The nanobody covered a helical face of a bacterial Hpt domain-containing protein. This surface mixed hydrophobic side chains with glutamines, several arginines and a few acidic groups, offering both nonpolar packing and polar partners. All structures and changes in binding described here came from computation, not experiment.

Target sequence: MTGNVTVLRPKDSIRQDSAPVVAIYRDLGTAQAEQVVTRALGELALTMSGLAAQVRAHDLNDLSRQLRRLQRMAGQLGMISLGAVAGDVRLCLEQGDVTAFSAVWARLIRVAERSLAPDRSLLDQML

Starting nanobody: EVQLVESGGGVVQPGGSLRLSCVASRITLSGRLMAWYRQTPGNQRDWLATILGDLAGVYADSVKGRFTVSRDNAKNTVYLQMNSLRPEDTALYYCRDFETGYWGQGTLVTVSS

Computed backbone of the complex, before any changes:
């Protein structure tokens, strides 16, 4: 925070690291990297939708494992904020903290919506 | 400590097949982008295939149609099935986890008559 006190709303914004995606493009080349990144973004969106459906249905079985999967997928694409919040929800589940779960779940939804905006222009900007 | 251990390499004749395995410890492979690379002496490591979850793999043109990447999450293992092997496939083969960037020690494949 000390380095970003006056800059932007980065404290309230989605944090992303371009290095993982840049490495994918460097190693695979543009055509194959675009396939991998597009598939990964699609899988992440489907995982998030599935998690949301589970919570709405009060089906919390396997939720911690699915959140760990989401956290790993986010990390592989450099989605720092999404990964962090997914980890926080997992911690709430593991600790049985129902009050914190509700609050952190709401944050996960908002962060996911911002991270997975309708287009992939954010990830393109990272390249 | 995270470790990736490749195995299944060996000596095979042209046209033959091998199945390589990459077993992970201390991390769960489910949901990870995993890839196979190979390296010949004096050259950089070449990417071969990438797999994400249960989706079909993505392949370099040089191996498409001959190599198949797959995973078994219950065994925490990623596989590379190599068919129709050619002498130019002779190399040290590595698996890699993109998140950590960790490399294993590799497994040697030699294709020779």

Residues were numbered sequentially along each chain, without an antibody numbering scheme. In the starting model, CDR1 lay against target Arg72 and Gln76, and CDR2 against target Val36, Arg39 and Ala40. Framework Tyr37 and CDR3 Arg96 converged on target Asp27. Every mutation was in the nanobody, and each mutant was compared with the reference, the best design up to that point.

The first mutant combined Arg32His in CDR1 with Tyr59Arg in CDR2. Arg32 had packed against target Arg72 despite their like charges, while Tyr59 grazed target Gln32. The mutant was predicted to bind far more weakly. No reliable complex emerged, so any benefit from relieving the repulsion could not be seen.

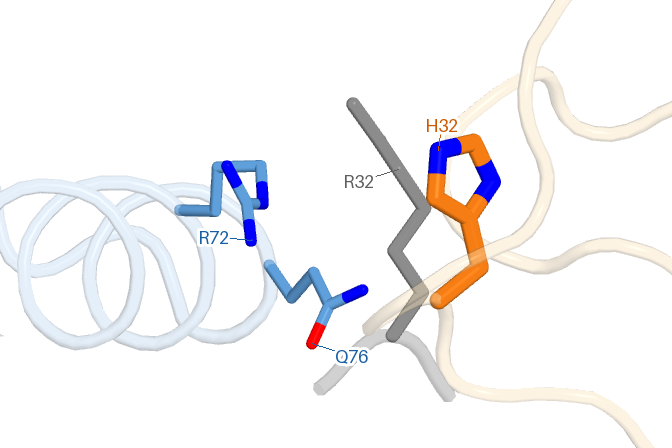
Arg32His near target Arg72 and Gln76, with the old side chain gray, the new one orange and target residues blue. Only one of the repeated predictions is pictured each time, with dashes for its possible hydrogen bonds; the discussion ignores those that don't recur across predictions.

Leu33Tyr was paired with Leu55Ile. In CDR1, Leu33 had packed on target Val36 and Gln76 and hydrogen-bonded to the latter through its backbone; in CDR2, Leu55 rested on target Arg39. Much weaker binding was predicted, with no dependable pose. A tyrosine ring may have fitted poorly in a space suited to leucine.

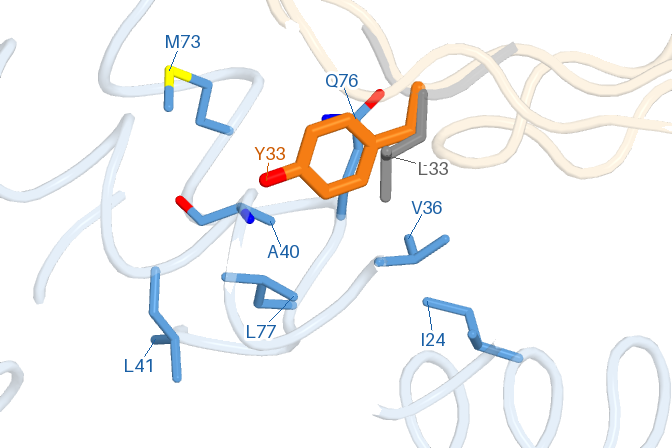
Leu33Tyr overlaid on the reference pose, near target Val36, Ala40 and Gln76.

Leu33Ile altered the same contact with target Val36 and Gln76, while Leu52Asp replaced a CDR2 side chain lying on target Ala40. Predicted binding weakened sharply, and the nanobody could not be placed with confidence. Putting a carboxylate against a nonpolar surface was a plausible cost, as was the changed branching at position 33.

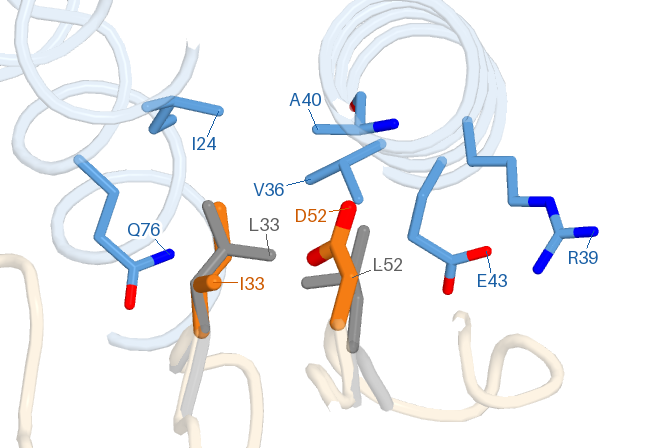
Leu33Ile and Leu52Asp overlaid on the reference pose, near target Val36, Ala40 and Gln76.

Leu33Ile then accompanied Tyr59Arg, changing a central contact with target Val36 and Gln76 and a marginal one with target Gln32. This mutant too was predicted to bind far more weakly and lacked a reliable pose. Isoleucine is as hydrophobic as leucine, so if position 33 was responsible, shape was the likely issue.

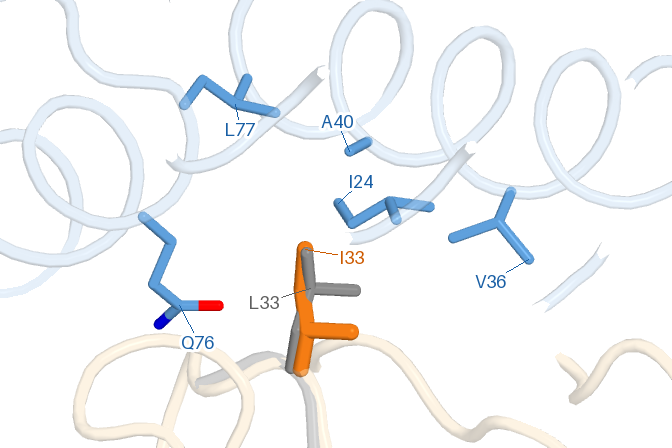
Leu33Ile beside target Ile24, Val36, Ala40 and Gln76.

Ser30Glu came with Leu52Trp. The backbone of Ser30, in CDR1, had bonded to target Arg72, and Leu52 had touched target Ala40. The pair was predicted to bind far more tightly and became the reference. Glu30 kept the backbone bond, while Trp52 spread across target Ile24, Val36, Ala40, Gln76 and Leu77; binder Val58 lost contact with target Arg39. Broader nonpolar burial and an acid near the target's arginines could both have helped.

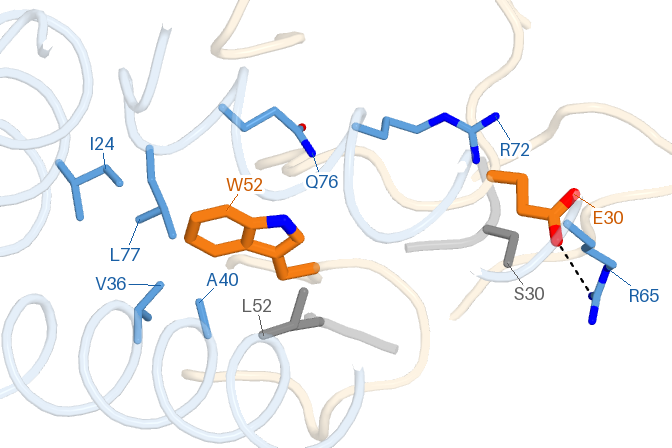
Leu52Trp and Ser30Glu with target Ile24, Val36, Ala40, Arg72 and Gln76.

On this background, Ala56Ser changed a CDR2 residue whose backbone bonded to target Arg39, and Glu99Leu a CDR3 residue that just brushed target Gln76. Binding was predicted to be much weaker. Ser56 still bonded to Arg39, and Leu99 only skimmed target Gly75 and Gln76. Although some contacts formed elsewhere, Trp52 left target Ile24 and Val36, and binder Gly31 lost its bond to Gln76, suggesting an unfavorable shift of the loops.

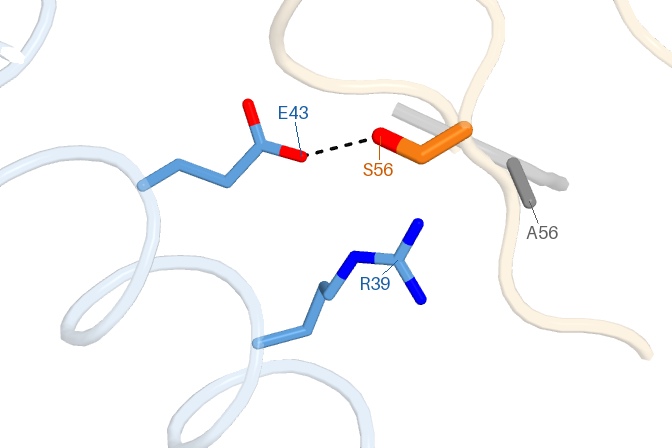
Ala56Ser beside target Arg39 and Glu43.

Gly31Leu and Gly57Asn added side chains to CDR1 and CDR2. Gly31 had made a backbone bond to target Gln76, and Gly57 had scarcely reached target Arg39. The prediction was for far weaker binding. Leu31 kept its bond and packed on target Arg69 and Arg72, Asn57 made a backbone bond to Arg39, and new salt bridges appeared. However, binder Tyr37 came away from target Asp27, a loss that may have outweighed these gains.

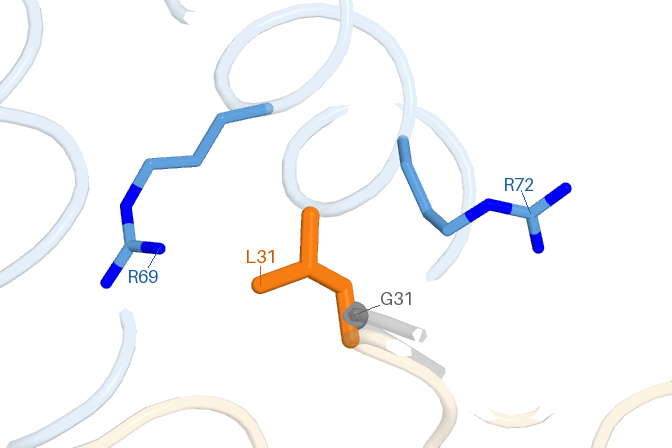
Gly31Leu beside target Arg69 and Arg72.

Glu30Ser restored serine at the backbone contact with target Arg72, while Phe98His replaced a CDR3 ring packed on target Ala23 and Ile24. The mutant was predicted to bind much more weakly, without a credible pose. Serine had supported a complex in the starting design, so suspicion fell on the polar imidazole facing a hydrophobic patch.

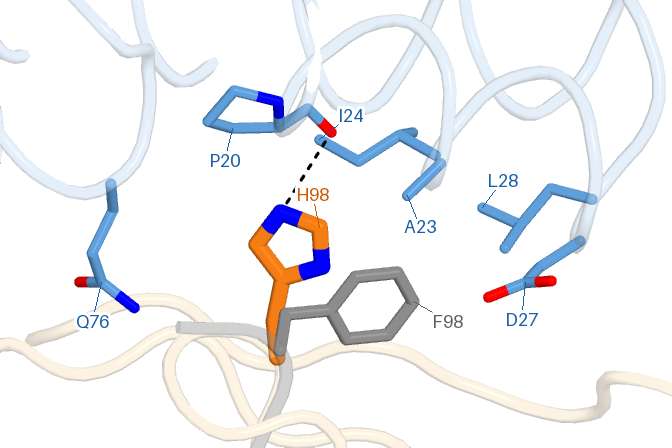
Phe98His near target Ala23, Ile24 and Asp27.

Glu30Gln neutralized the residue bonded to target Arg72, and Arg96His replaced one that formed a salt bridge with target Asp27 while lying near target Arg26. Predicted binding fell steeply, and no reliable pose was found. Histidine, shorter and mostly uncharged, probably could not sustain the salt bridge.

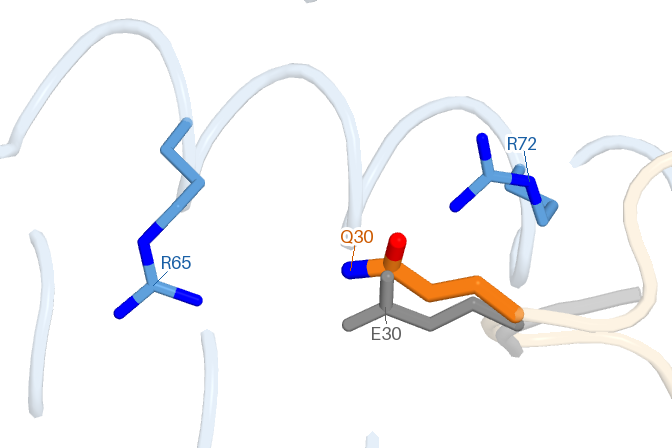
Glu30Gln near target Arg65 and Arg72.

Arg96His, again at the bridge to target Asp27, was next combined with Val58Asp. Val58, in CDR2, had packed against target Gln32, Gln35 and Val36. Far weaker binding was predicted, once more without a settled complex. Besides endangering the bridge, the pair put a charge where a nonpolar side chain had fitted.

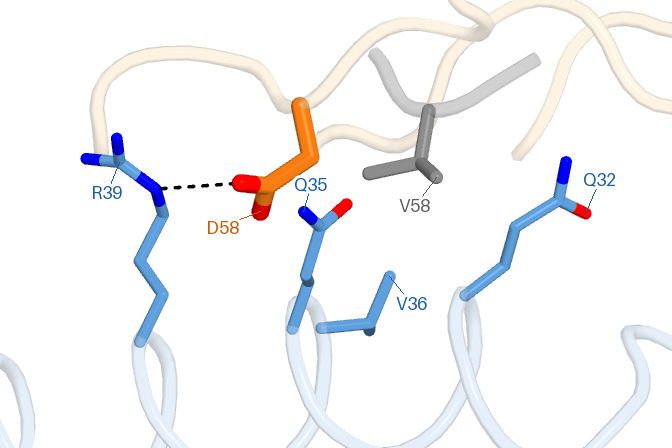
Val58Asp beside target Gln32, Gln35, Val36 and Arg39.

Trp52Asn removed the large ring lying across target Ile24, Val36, Ala40, Gln76 and Leu77, and Ala56Ser changed the residue bonded through its backbone to target Arg39. This mutant was predicted to bind more tightly and took over as the reference. Asn52 hydrogen-bonded to the backbone of Val36, and Ser56 packed on Arg39, which binder Leu55 released. Binder Glu30 gained a salt bridge to target Arg72, and binder Leu33 moved from Ile24 onto Val36. A directed polar contact and local repacking apparently more than compensated for the lost bulk.

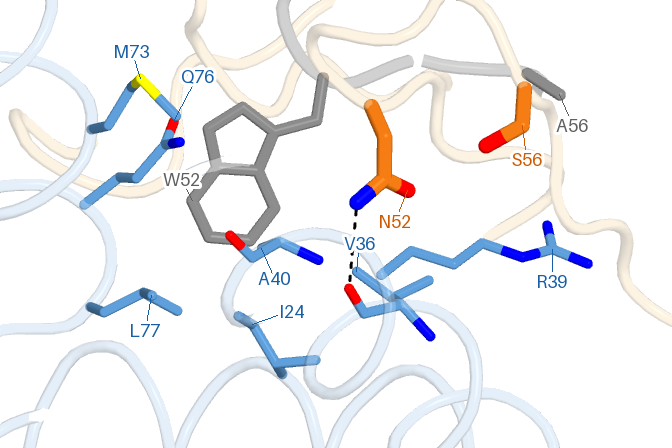
Trp52Asn and Ala56Ser with target Val36, Arg39, Ala40 and Gln76.

Asn52Leu removed the amide bonded to target Val36, while Glu99Leu changed a side chain now packed on target Gly75 and Gln76. The result was much weaker predicted binding. Leu52 touched target Ala40, and Leu99 retained only Gly75. Binder Gly53 lost its backbone bond to target Glu43, and Glu30 its bridge to target Arg72. Asparagine may have helped hold CDR2 in position.

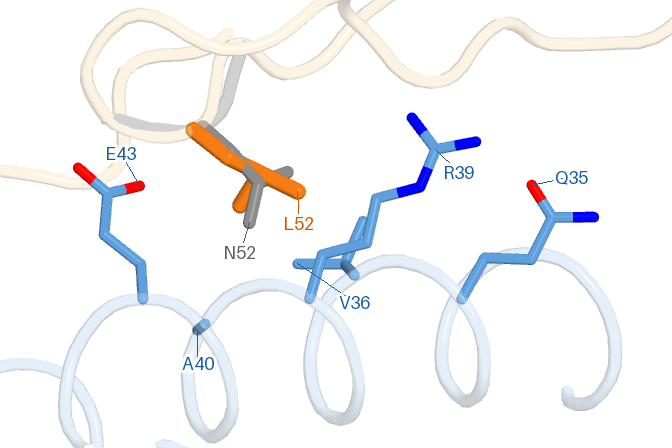
Asn52Leu near target Val36, Arg39, Ala40 and Glu43.

Ser56Ala and Glu99Asp trimmed the side chains resting on target Arg39 and on target Gly75 and Gln76, respectively. The mutant was predicted to bind far more weakly. Ala56 returned to a backbone bond with Arg39, and Asp99 reached Gln76 but not Gly75. In CDR1, Glu30 lost its bridge to target Arg72 and Gly31 its bond to Gln76, so the small changes seemed to unsettle a neighboring loop.

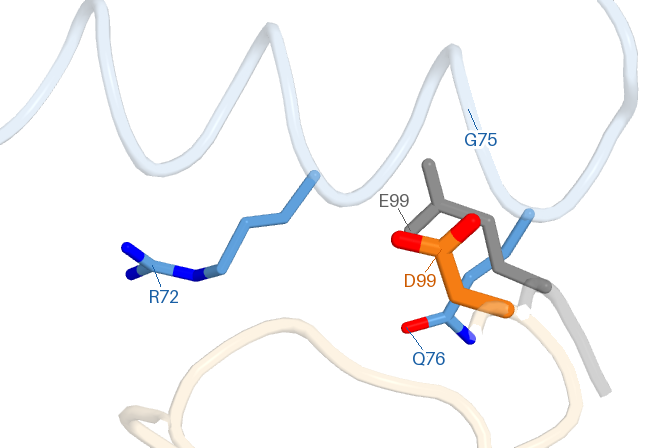
Glu99Asp near target Arg72, Gly75 and Gln76.

Leu33Val shortened a side chain packed on target Val36, Ala40 and Gln76, and Asn52His replaced the amide bonded to Val36. A large loss of binding was predicted, with no trustworthy pose. Both residues addressed the same patch, where valine may have lacked reach and histidine the right bonding geometry.

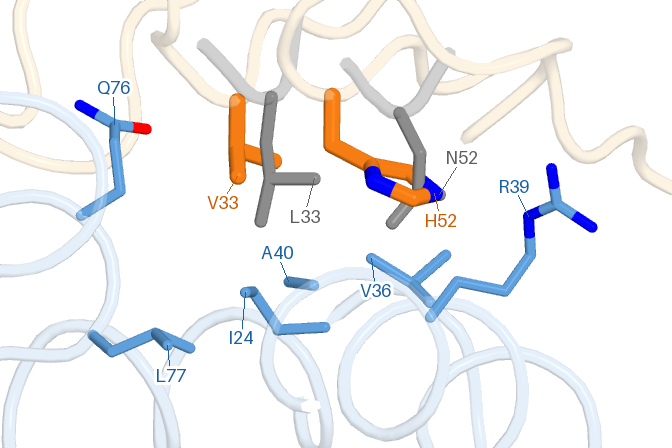
Leu33Val and Asn52His with target Val36, Ala40 and Gln76.

Asn52Trp brought tryptophan back in place of the bond to target Val36, and Glu99His altered the contact with target Gly75 and Gln76. Predicted binding was far weaker, and the pose was unresolved. Since an earlier reference had accommodated Trp52, the difficulty probably lay with His99 or with the combination, which now included Ser56.

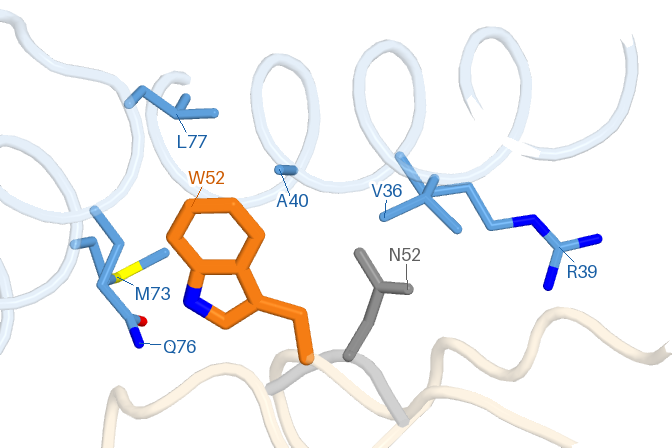
Asn52Trp near target Val36, Ala40, Gln76 and Leu77.

Arg32His revisited the like-charge contact with target Arg72, alongside Gly53Tyr at a CDR2 backbone bond to target Glu43. The mutant was predicted to bind more weakly. His32 packed on Arg72 and bonded to target Gln76, while Tyr53 lay on target Ala40, Glu43 and Met73 and bonded to target Arg69 and Gln76. Yet binder Gly31 and Asp54 lost their backbone bonds to Gln76 and Glu43, and Glu30 its bridge to Arg72. The new contacts seemed to displace more useful ones.

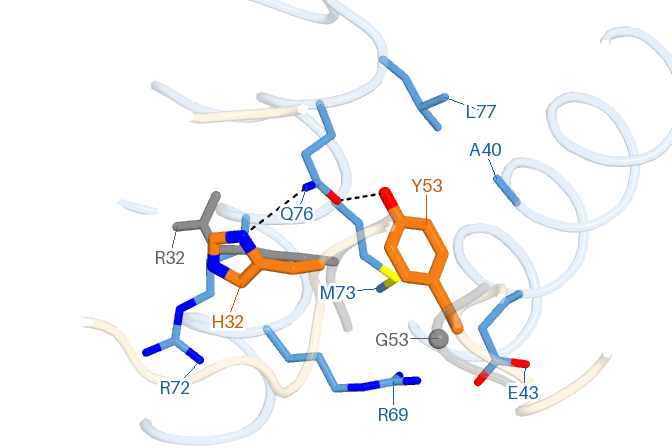
Gly53Tyr and Arg32His with target Ala40, Glu43, Arg72, Met73 and Gln76.

Asp54Arg reversed a CDR2 charge that sat near the similarly charged target Glu43, to which its backbone bonded. Arg96Leu removed the partner of target Asp27. Much weaker binding was predicted, and no convincing complex formed. Loss of the Asp27 salt bridge may have masked any benefit from the charge reversal.

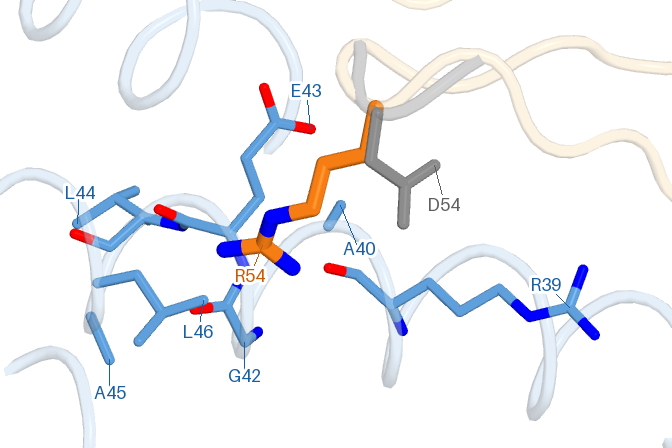
Asp54Arg overlaid on the reference pose, near target Arg39 and Glu43.

Glu30Ser was combined with Glu99Leu. By now Glu30 formed salt bridges with target Arg65, Arg69 and Arg72, and Glu99 packed on target Gly75 and Gln76. Tighter binding was predicted, and the mutant became the reference. Ser30 hydrogen-bonded to Arg69 and kept the backbone bond to Arg72, while Leu99 packed on Arg72, Gly75 and Gln76; binder Trp47 lost contact with target Asp27. Exposed salt bridges often contribute little after desolvation, and added packing may have been worth more. Both mutations had appeared in losing mutants, so their value evidently depended on context.

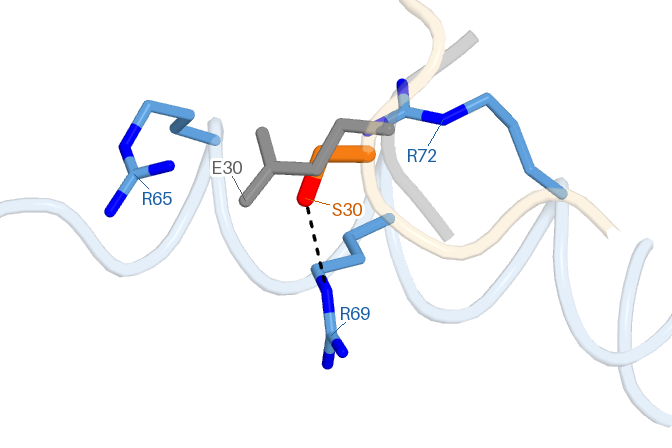
Glu30Ser beside target Arg65, Arg69 and Arg72.

This last mutant was the best overall. It differed from the start by Leu52Asn, Ala56Ser and Glu99Leu, had a confidently modelled interface, and was predicted to bind far more tightly than the starting nanobody.

Final nanobody: EVQLVESGGGVVQPGGSLRLSCVASRITLSGRLMAWYRQTPGNQRDWLATINGDLSGVYADSVKGRFTVSRDNAKNTVYLQMNSLRPEDTALYYCRDFLTGYWGQGTLVTVSS

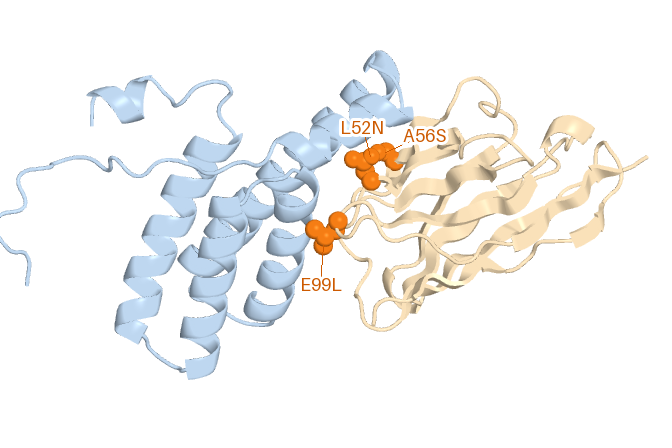
The final complex, with the target pale blue, the nanobody pale orange and side chains differing from the start shown as orange spheres.

Because mutations always came in pairs, preferences at single positions remained inferences. The predictions favored Arg96 and Tyr37 as partners for target Asp27, Leu33 on target Val36, Ala40 and Gln76, and nonpolar packing by Phe98 on target Ile24 and Val58 on target Val36. Framework Trp47 and CDR2 Thr50 also packed against the target but were never varied. Around this core, the favored combination was a small amide at binder position 52 to bond with the target backbone, serine at 56 against target Arg39, serine at 30 toward target Arg69, and leucine at 99 across target Arg72, Gly75 and Gln76.

The predictions argued against removing the charge at binder position 96, reshaping Leu33, making positions 58 or 98 polar, or enlarging Gly31 and Gly53, whose backbones bonded to target Gln76 and Glu43. On this surface they favored side chains that fitted while preserving existing hydrogen bonds, and extra bulk or salt bridges were no guarantee of tighter predicted binding.